Nanobody design against a CsbD family protein

Target, a CsbD family protein from Gammaproteobacteria: MKLHQPQTHVSHTPLKHKKSWKDQVATAKFAWGLLTENELLKINGHHHKLAALIQQRYQISSEKAKKQVQYFFDNY

Starting nanobody (numbered sequentially, not by an antibody scheme): QVQLQESGGGLVQAGGSLRLSCAASGRISSMNRVGWYRQAPGKERELVATIILVEFEYYADSVRGRFTIARDNAKNTVYLQMNSLNPEDTAVYYCNALYYNLRTRRTSDYWGQGTQVTVSS

Predicted starting complex, target first:
């Protein structure tokens, strides 16, 4: 049986239209007004880090934070 | 330019309810964030409730379970249903909507003039 490989949660796949995380930070800051620009820059596009920050700042469940993050990256 | 006008404030006894309305002159469905803030005398303006990214509701700890935010895109209106009011809820309540244009990267931040809510004991 072939061993399935562990998947890293860190993706560095470049955005096809030069849309980097730096380009999305403003949108994220305005969506999540309790987060600062400096905190968002440090996320560096990692979904799990953004979800953790949202969970902590907004005091919501990990599941709710992950849904918001997925929605953000799917639409913005 | 979007203009926001709050209504529904007033005087209410503790334990009572009020429903605030925020009518927008522009399309509220396009806003990245809509919400309600409040400011009591001598205090900083604080977030009460917001709808993030169209559908995700957030409430400050002090109002969670008592207040409900809703958006009616057909009526171009945002609501705040306030139940089980107590004197600490006394404040001017402000409607807020924020639009971020992904193409131009410009932000438009809209505020109403506020509506007074007074809760007597």
């Amino acid at each position: 049986m072939k061993l399935h490989q562990p998947q890293t949660h860190v993706s560095h796949t470049p955005l096809k239209h030069k849309k980097s995380w730096k380009d999305q930070v403003a949108t994220a800051k305005f969506a999540w007004g309790l987060l600062t620009e400096n905190e968002l820059l440090k996320i560096n596009g990692h979904h799990h880090k953004l979800a953790a920050l949202i969970q902590q700042r907004y005091q919501i469940s990990s599941e709710k934070a992950k849904k918001q993050v997925q929605y953000f990256f799917d639409n913005y | 330019q979007v203009q926001l006008q709050e209504s529904g404030g007033g005087l209410v006894q503790a334990g009572g309810s009020l429903r605030l309305s925020c009518a927008a002159s522009g399309r509220i469905s396009s806003m990245n964030r809509v919400g309600w803030y409040r400011q009591a005398p001598g205090k900083e303006r604080e977030l009460v409730a917001t709808i993030i990214l169209v559908e995700f509701e957030y409430y400050a700890d002090s109002v969670r379970g008592r207040f409900t935010i809703a958006r009616d895109n057909a009526k171009n209106t945002v609501y705040l249903q306030m139940n089980s009011l107590n004197p600490e809820d006394t404040a001017v309540y402000y409607c807020n909507a924020l639009y971020y244009n992904l193409r131009t990267r410009r932000t438009s931040d809209y505020w109403g003039q506020g509506t007074q809510v007074t809760v007597s004991s």

All structures and effects on binding described here are computed, not measured.

1. L53I, F56L, Y100R and R105L together are predicted to bind worse than the starting design. In the starting nanobody's CDR2, L53 sits against target A31, W32, Y71, F72 and Y76, and F56 against target K67, Q68 and Y71. In CDR3, Y100 covers target A26, T27 and F30, while R105 forms a salt bridge with target D23. The variant has no reliable pose. Losing aromatic surface may matter, but no single mutation can be blamed.

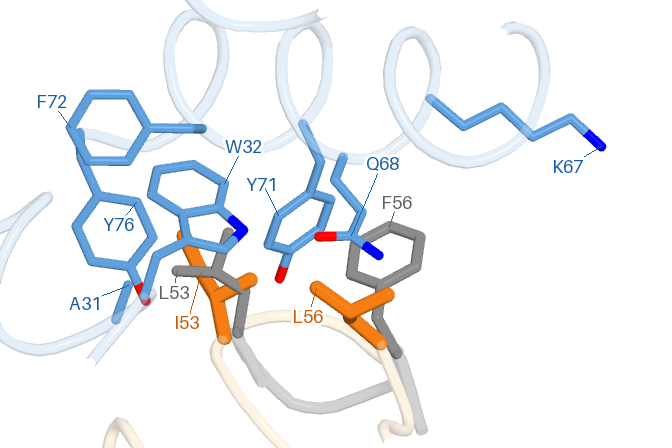
L53I and F56L laid onto the earlier pose near target W32 and Y71, with old side chains gray, new ones orange and target residues blue. The close-ups each come from a single predicted structure, whose polar contacts are dashed; some don't hold up in repeat predictions, and the text doesn't count them.

2. R105K leaves predicted binding about the same, and the starting design remains the current lead. Lysine keeps the positive charge but has no steady target contact, so arginine's salt bridge to target D23 appears to contribute little.

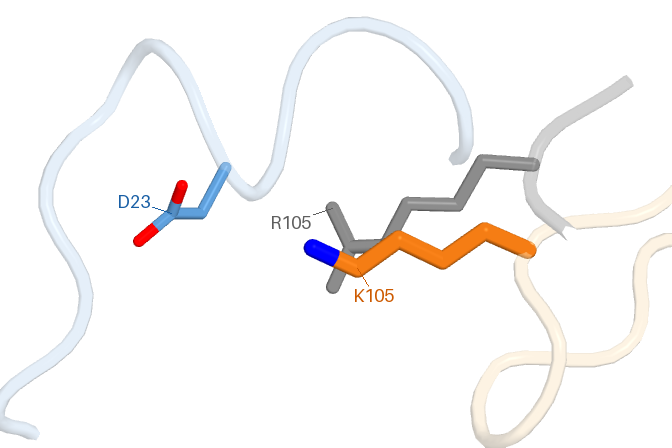
R105K beside target D23.

3. The calculation disfavors I52G in CDR2. Isoleucine rests on target A31, W32 and Y58, whereas the glycine variant cannot be placed with confidence. Removing the side chain probably leaves a gap against this hydrophobic patch and loosens the loop.

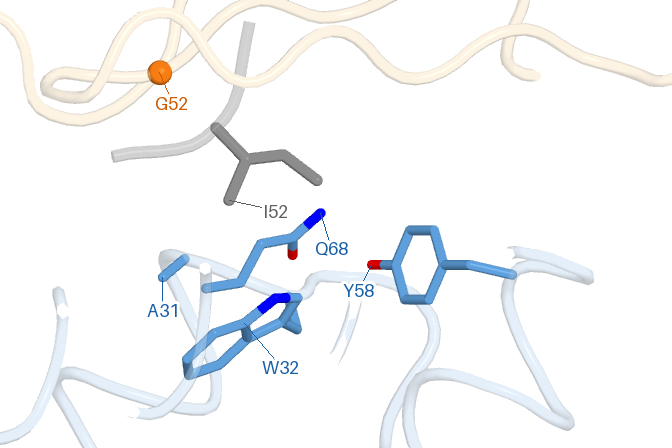
I52G laid onto the earlier pose, with target A31, W32, Y58 and Q68.

4. F56I is predicted to bind worse. The phenylalanine contacts with target K67, Q68 and Y71 give way to an uncertain pose. Isoleucine is also hydrophobic, which suggests that this helical surface suits a broad, flat ring better than a branched chain.

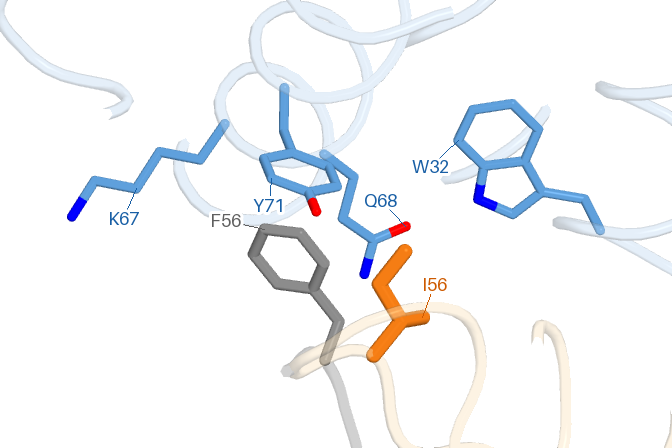
F56I near target K67, Q68 and Y71.

5. Combining I52Y, Y58W and L102S is disfavored. In the current lead, I52 lies on the patch around target W32, binder Y58 (CDR2) meets target L34 and Y58, and L102 (CDR3) touches target T27 and Y76. No dependable pose emerges. Crowding at 52 or lost hydrophobic contact at 102 could be responsible, but the round does not separate them.

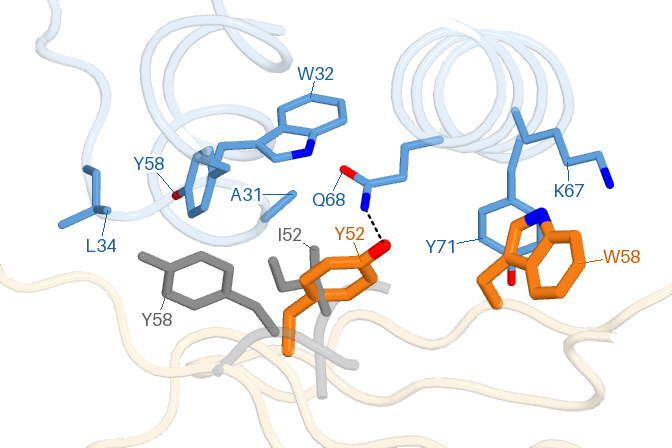
I52Y and Y58W near target W32, L34 and Y58.

6. With V54E, L98R and L102I, the nanobody is predicted to bind better and becomes the current lead. In CDR2, V54 only grazes target Y71, and E54 makes no steady contact. In CDR3, R98 lies against target F30 as leucine did, a setting that can suit a cation next to an aromatic ring. I102 keeps target Y76 but loses T27. Binder M31 in CDR1 now reaches target F30 and Y76, and binder R33 adds packing on F30 to its hydrogen bond with that residue's backbone, while I52 leaves target A31. Closer CDR1 packing may explain the gain, which belongs to the mutations as a group.

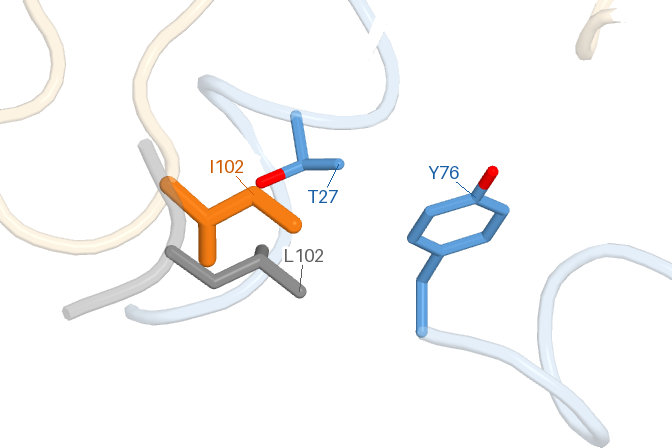
L102I with target T27 and Y76.

7. Y58W alone is favored by the calculation and is carried forward. The tryptophan keeps the packing on target Y58 and adds a hydrogen bond to its backbone, plausibly through the indole NH. Binder I52 also gains target Q68, while Y100 loses target A26. This suggests that the trouble in round 5 lay with the other mutations or their combination.

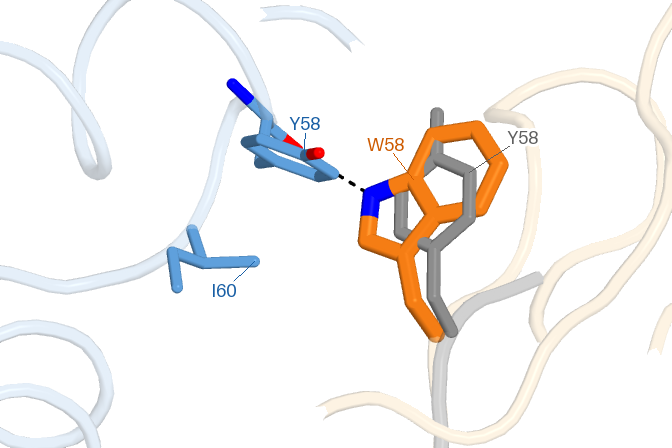
Binder Y58W beside target Y58 and I60.

8. L53Y is predicted to bind far worse. In the current lead, leucine nestles among target A31, W32, Q68, Y71, F72 and Y76, but the tyrosine variant finds no convincing pose. This largely aromatic pocket may lack room for a longer, rigid side chain ending in a hydroxyl.

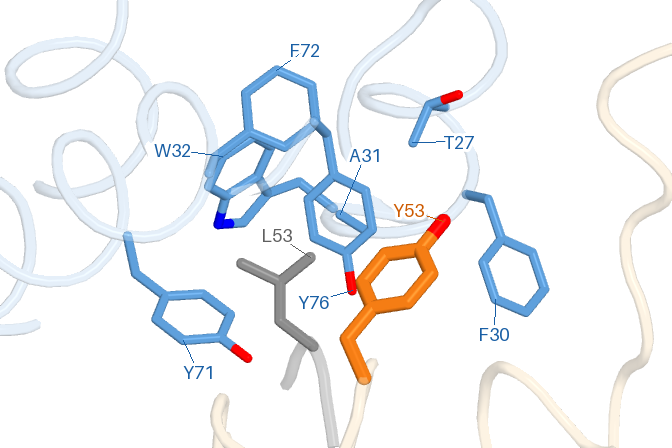
L53Y among target A31, W32, Y71, F72 and Y76.

9. The calculation favors N32K in CDR1, and the variant becomes the current lead. Asparagine and lysine both merely brush target F30, and binder Y100 regains target A26. Direct contacts at position 32 do not explain the improvement.

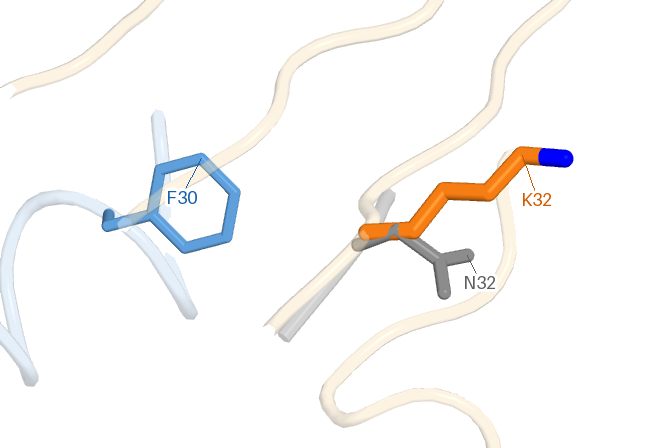
N32K near target F30.

10. M31I is predicted to bind worse. Isoleucine touches target F30 and Y76 just as methionine does, but binder Y100 loses a hydrogen bond to the backbone of target T27, and R105 loses its salt bridge with target D23. Flexible methionine may let CDR3 settle in a way that the stiffer, beta-branched residue does not.

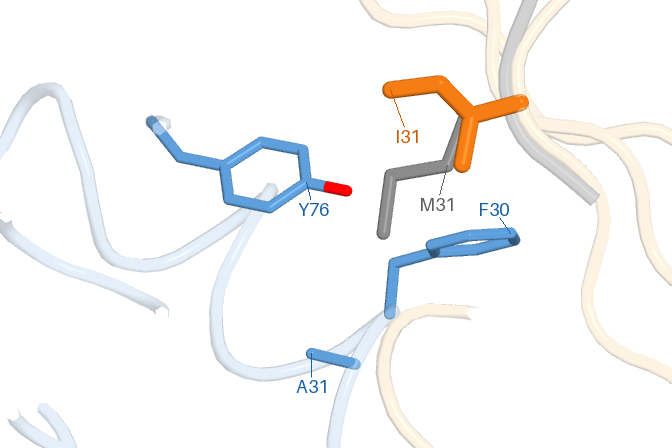
M31I with target F30, A31 and Y76.

11. E55D in CDR2 is strongly disfavored. Glutamate lies against target Y71, which the shorter aspartate hardly reaches. Binder I52 also loses target Q68, and the Y100 backbone hydrogen bond and R105 salt bridge disappear as in round 10. The charge is unchanged, so reach seems to matter in this pose.

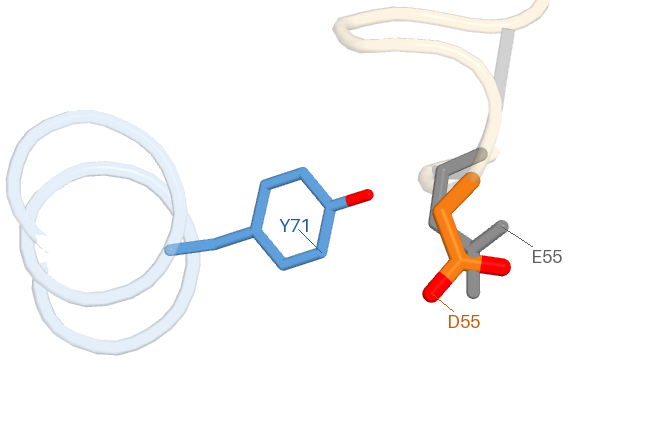
E55D beside target Y71.

12. I52V is predicted to bind far worse. Isoleucine spans target W32, Y58 and Q68, while valine keeps only W32 and the pose shifts. With the neighboring residues unchanged, the smaller side chain probably underfills the site.

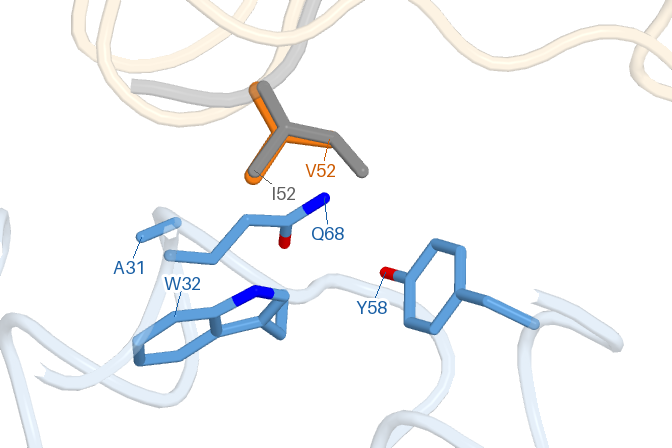
I52V with target A31, W32, Y58 and Q68.

13. V34D, I52V, E55D and F56W together are favored and give a new current lead, in a shifted pose. Position 34 in CDR1 has no steady contact before or after. V52 trades target W32, Y58 and Q68 for A31, and position 55 goes from packing on target Y71 to skimming K64. W56 keeps phenylalanine's contacts with target Q68 and Y71 and extends to A31 and W32, while binder L53 withdraws from target A31, W32 and F72. Binder W58 gains target L34, and the framework joins in, with D61 hydrogen bonding to target Q59 and R64 resting against it.

I52V and E55D are each strongly disfavored alone, so context matters. The large indole may fill space left by the smaller residues, although F56W is never tried alone.

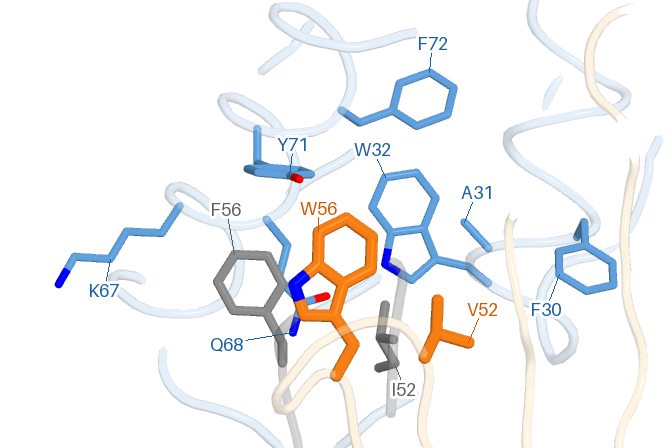
F56W and I52V near target A31, W32, Q68 and Y71.

14. W56F, W58Y and I102V together are predicted to bind worse. F56 retains target A31, W32 and Q68 but loses Y71. Binder Y58 still meets target L34 and Y58, V102 still meets target Y76, and binder L53 gains Y76. Every mutation shrinks a side chain, so thinner packing is a plausible cause, though their shares are unknown.

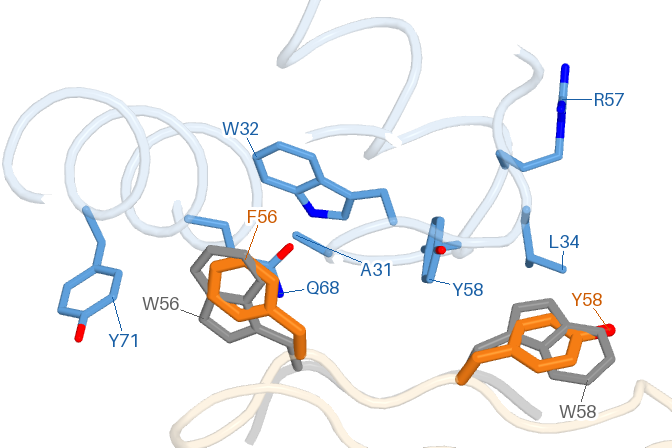
W56F and W58Y near target W32, L34, Y58 and Y71.

15. The calculation strongly disfavors L53D, W58R, R98Y and Y100A as a set. In the current lead, L53 contacts target Y71, W58 contacts target L34 and Y58, and R98 contacts target F30. Y100 covers target A26, T27 and F30 and hydrogen bonds to T27. The variant has no trustworthy pose, perhaps because it puts charges on hydrophobic surfaces while also removing the ring at 100.

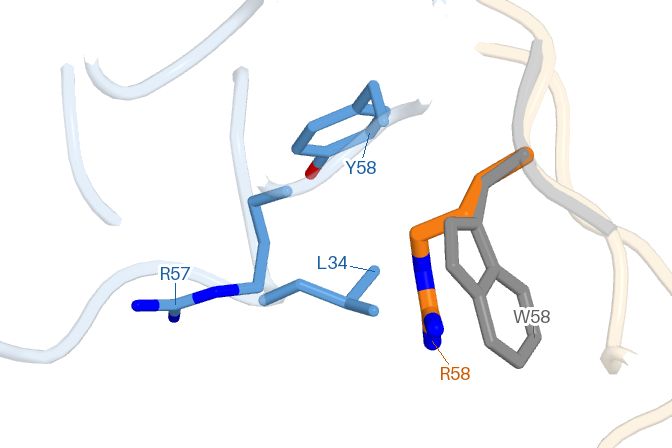
W58R laid onto the earlier pose, with target L34, R57 and Y58.

16. K32D, V52L, W56Y and Y99R together are predicted to bind far worse. K32 and Y99 (CDR3) only graze target F30, whereas V52 touches target A31 and W56 spans target A31, W32, Q68 and Y71. The variant's placement is uncertain. Disturbed CDR2 packing is one possible cause, but the charge changes could also contribute.

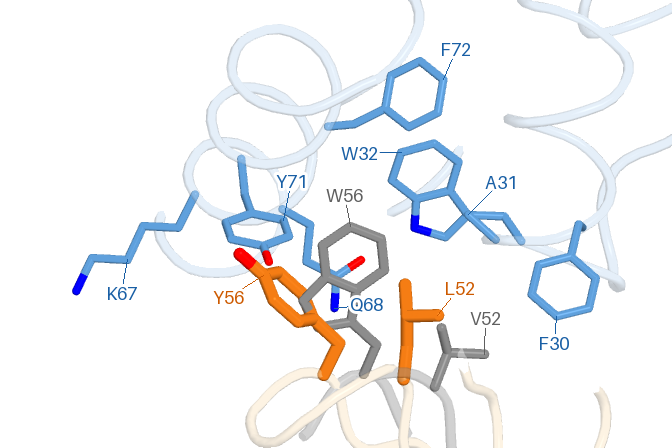
W56Y and V52L near target A31, W32, Q68 and Y71.

17. K32R makes little difference to predicted binding, and the current lead keeps lysine. Both residues touch target F30 only lightly. Binder V52 and W56 lose target A31 at no evident cost, and either positive side chain appears acceptable at 32.

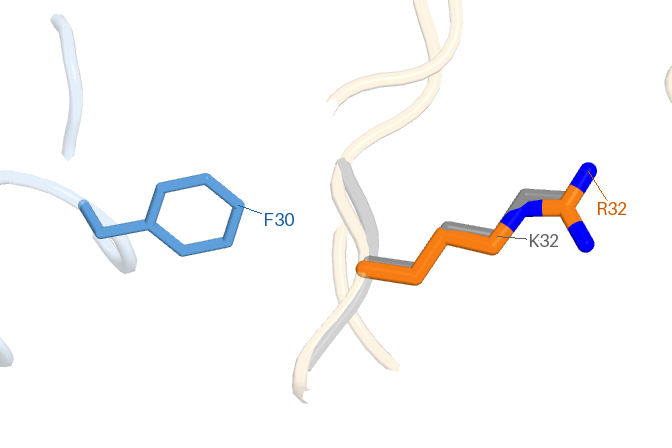
K32R near target F30.

The best design comes from round 13 and carries N32K, V34D, I52V, V54E, E55D, F56W, Y58W, L98R and L102I. It is predicted to bind far better than the starting nanobody, with a confidently modelled interface.

Final sequence: QVQLQESGGGLVQAGGSLRLSCAASGRISSMKRDGWYRQAPGKERELVATIVLEDWEWYADSVRGRFTIARDNAKNTVYLQMNSLNPEDTAVYYCNARYYNIRTRRTSDYWGQGTQVTVSS

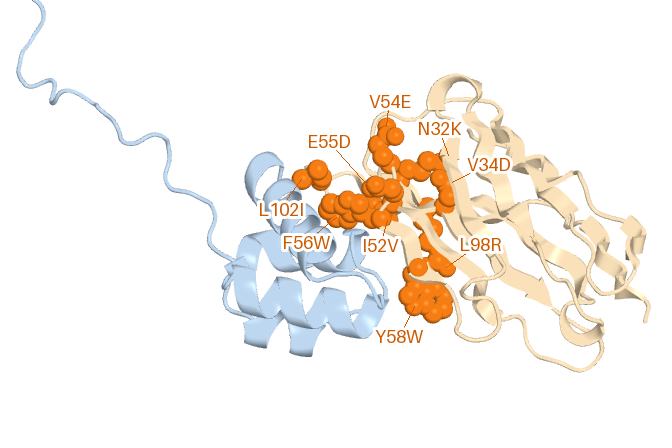
The final complex, with the target pale blue, the binder pale orange and side chains that differ from the start as orange spheres.

Against this target, the predictions favor a binder that covers exposed aromatic and hydrophobic residues and adds hydrogen bonds to the backbone. Target F30 is surrounded by binder M31, R33, R98 and Y100, with R33 bonding to its backbone and Y100 to target T27. Flexible methionine is preferred to isoleucine at 31, and lysine or arginine suits 32. In CDR2, the favored design has tryptophan at 56 across target A31, W32, Q68 and Y71, tryptophan at 58 on target L34 and Y58, and aliphatic residues at 52 and 53. Binder I102 covers target Y76, and framework D61 and R64 meet target Q59. The salt bridge to target D23 appears dispensable.

The calculations argue against glycine at 52, tyrosine at 53, isoleucine at 56, and combinations that replace interface rings with small or charged residues. Shortening 52 or 55 alone is also disfavored: valine and aspartate are favored there only in the combination that includes W56 and D34.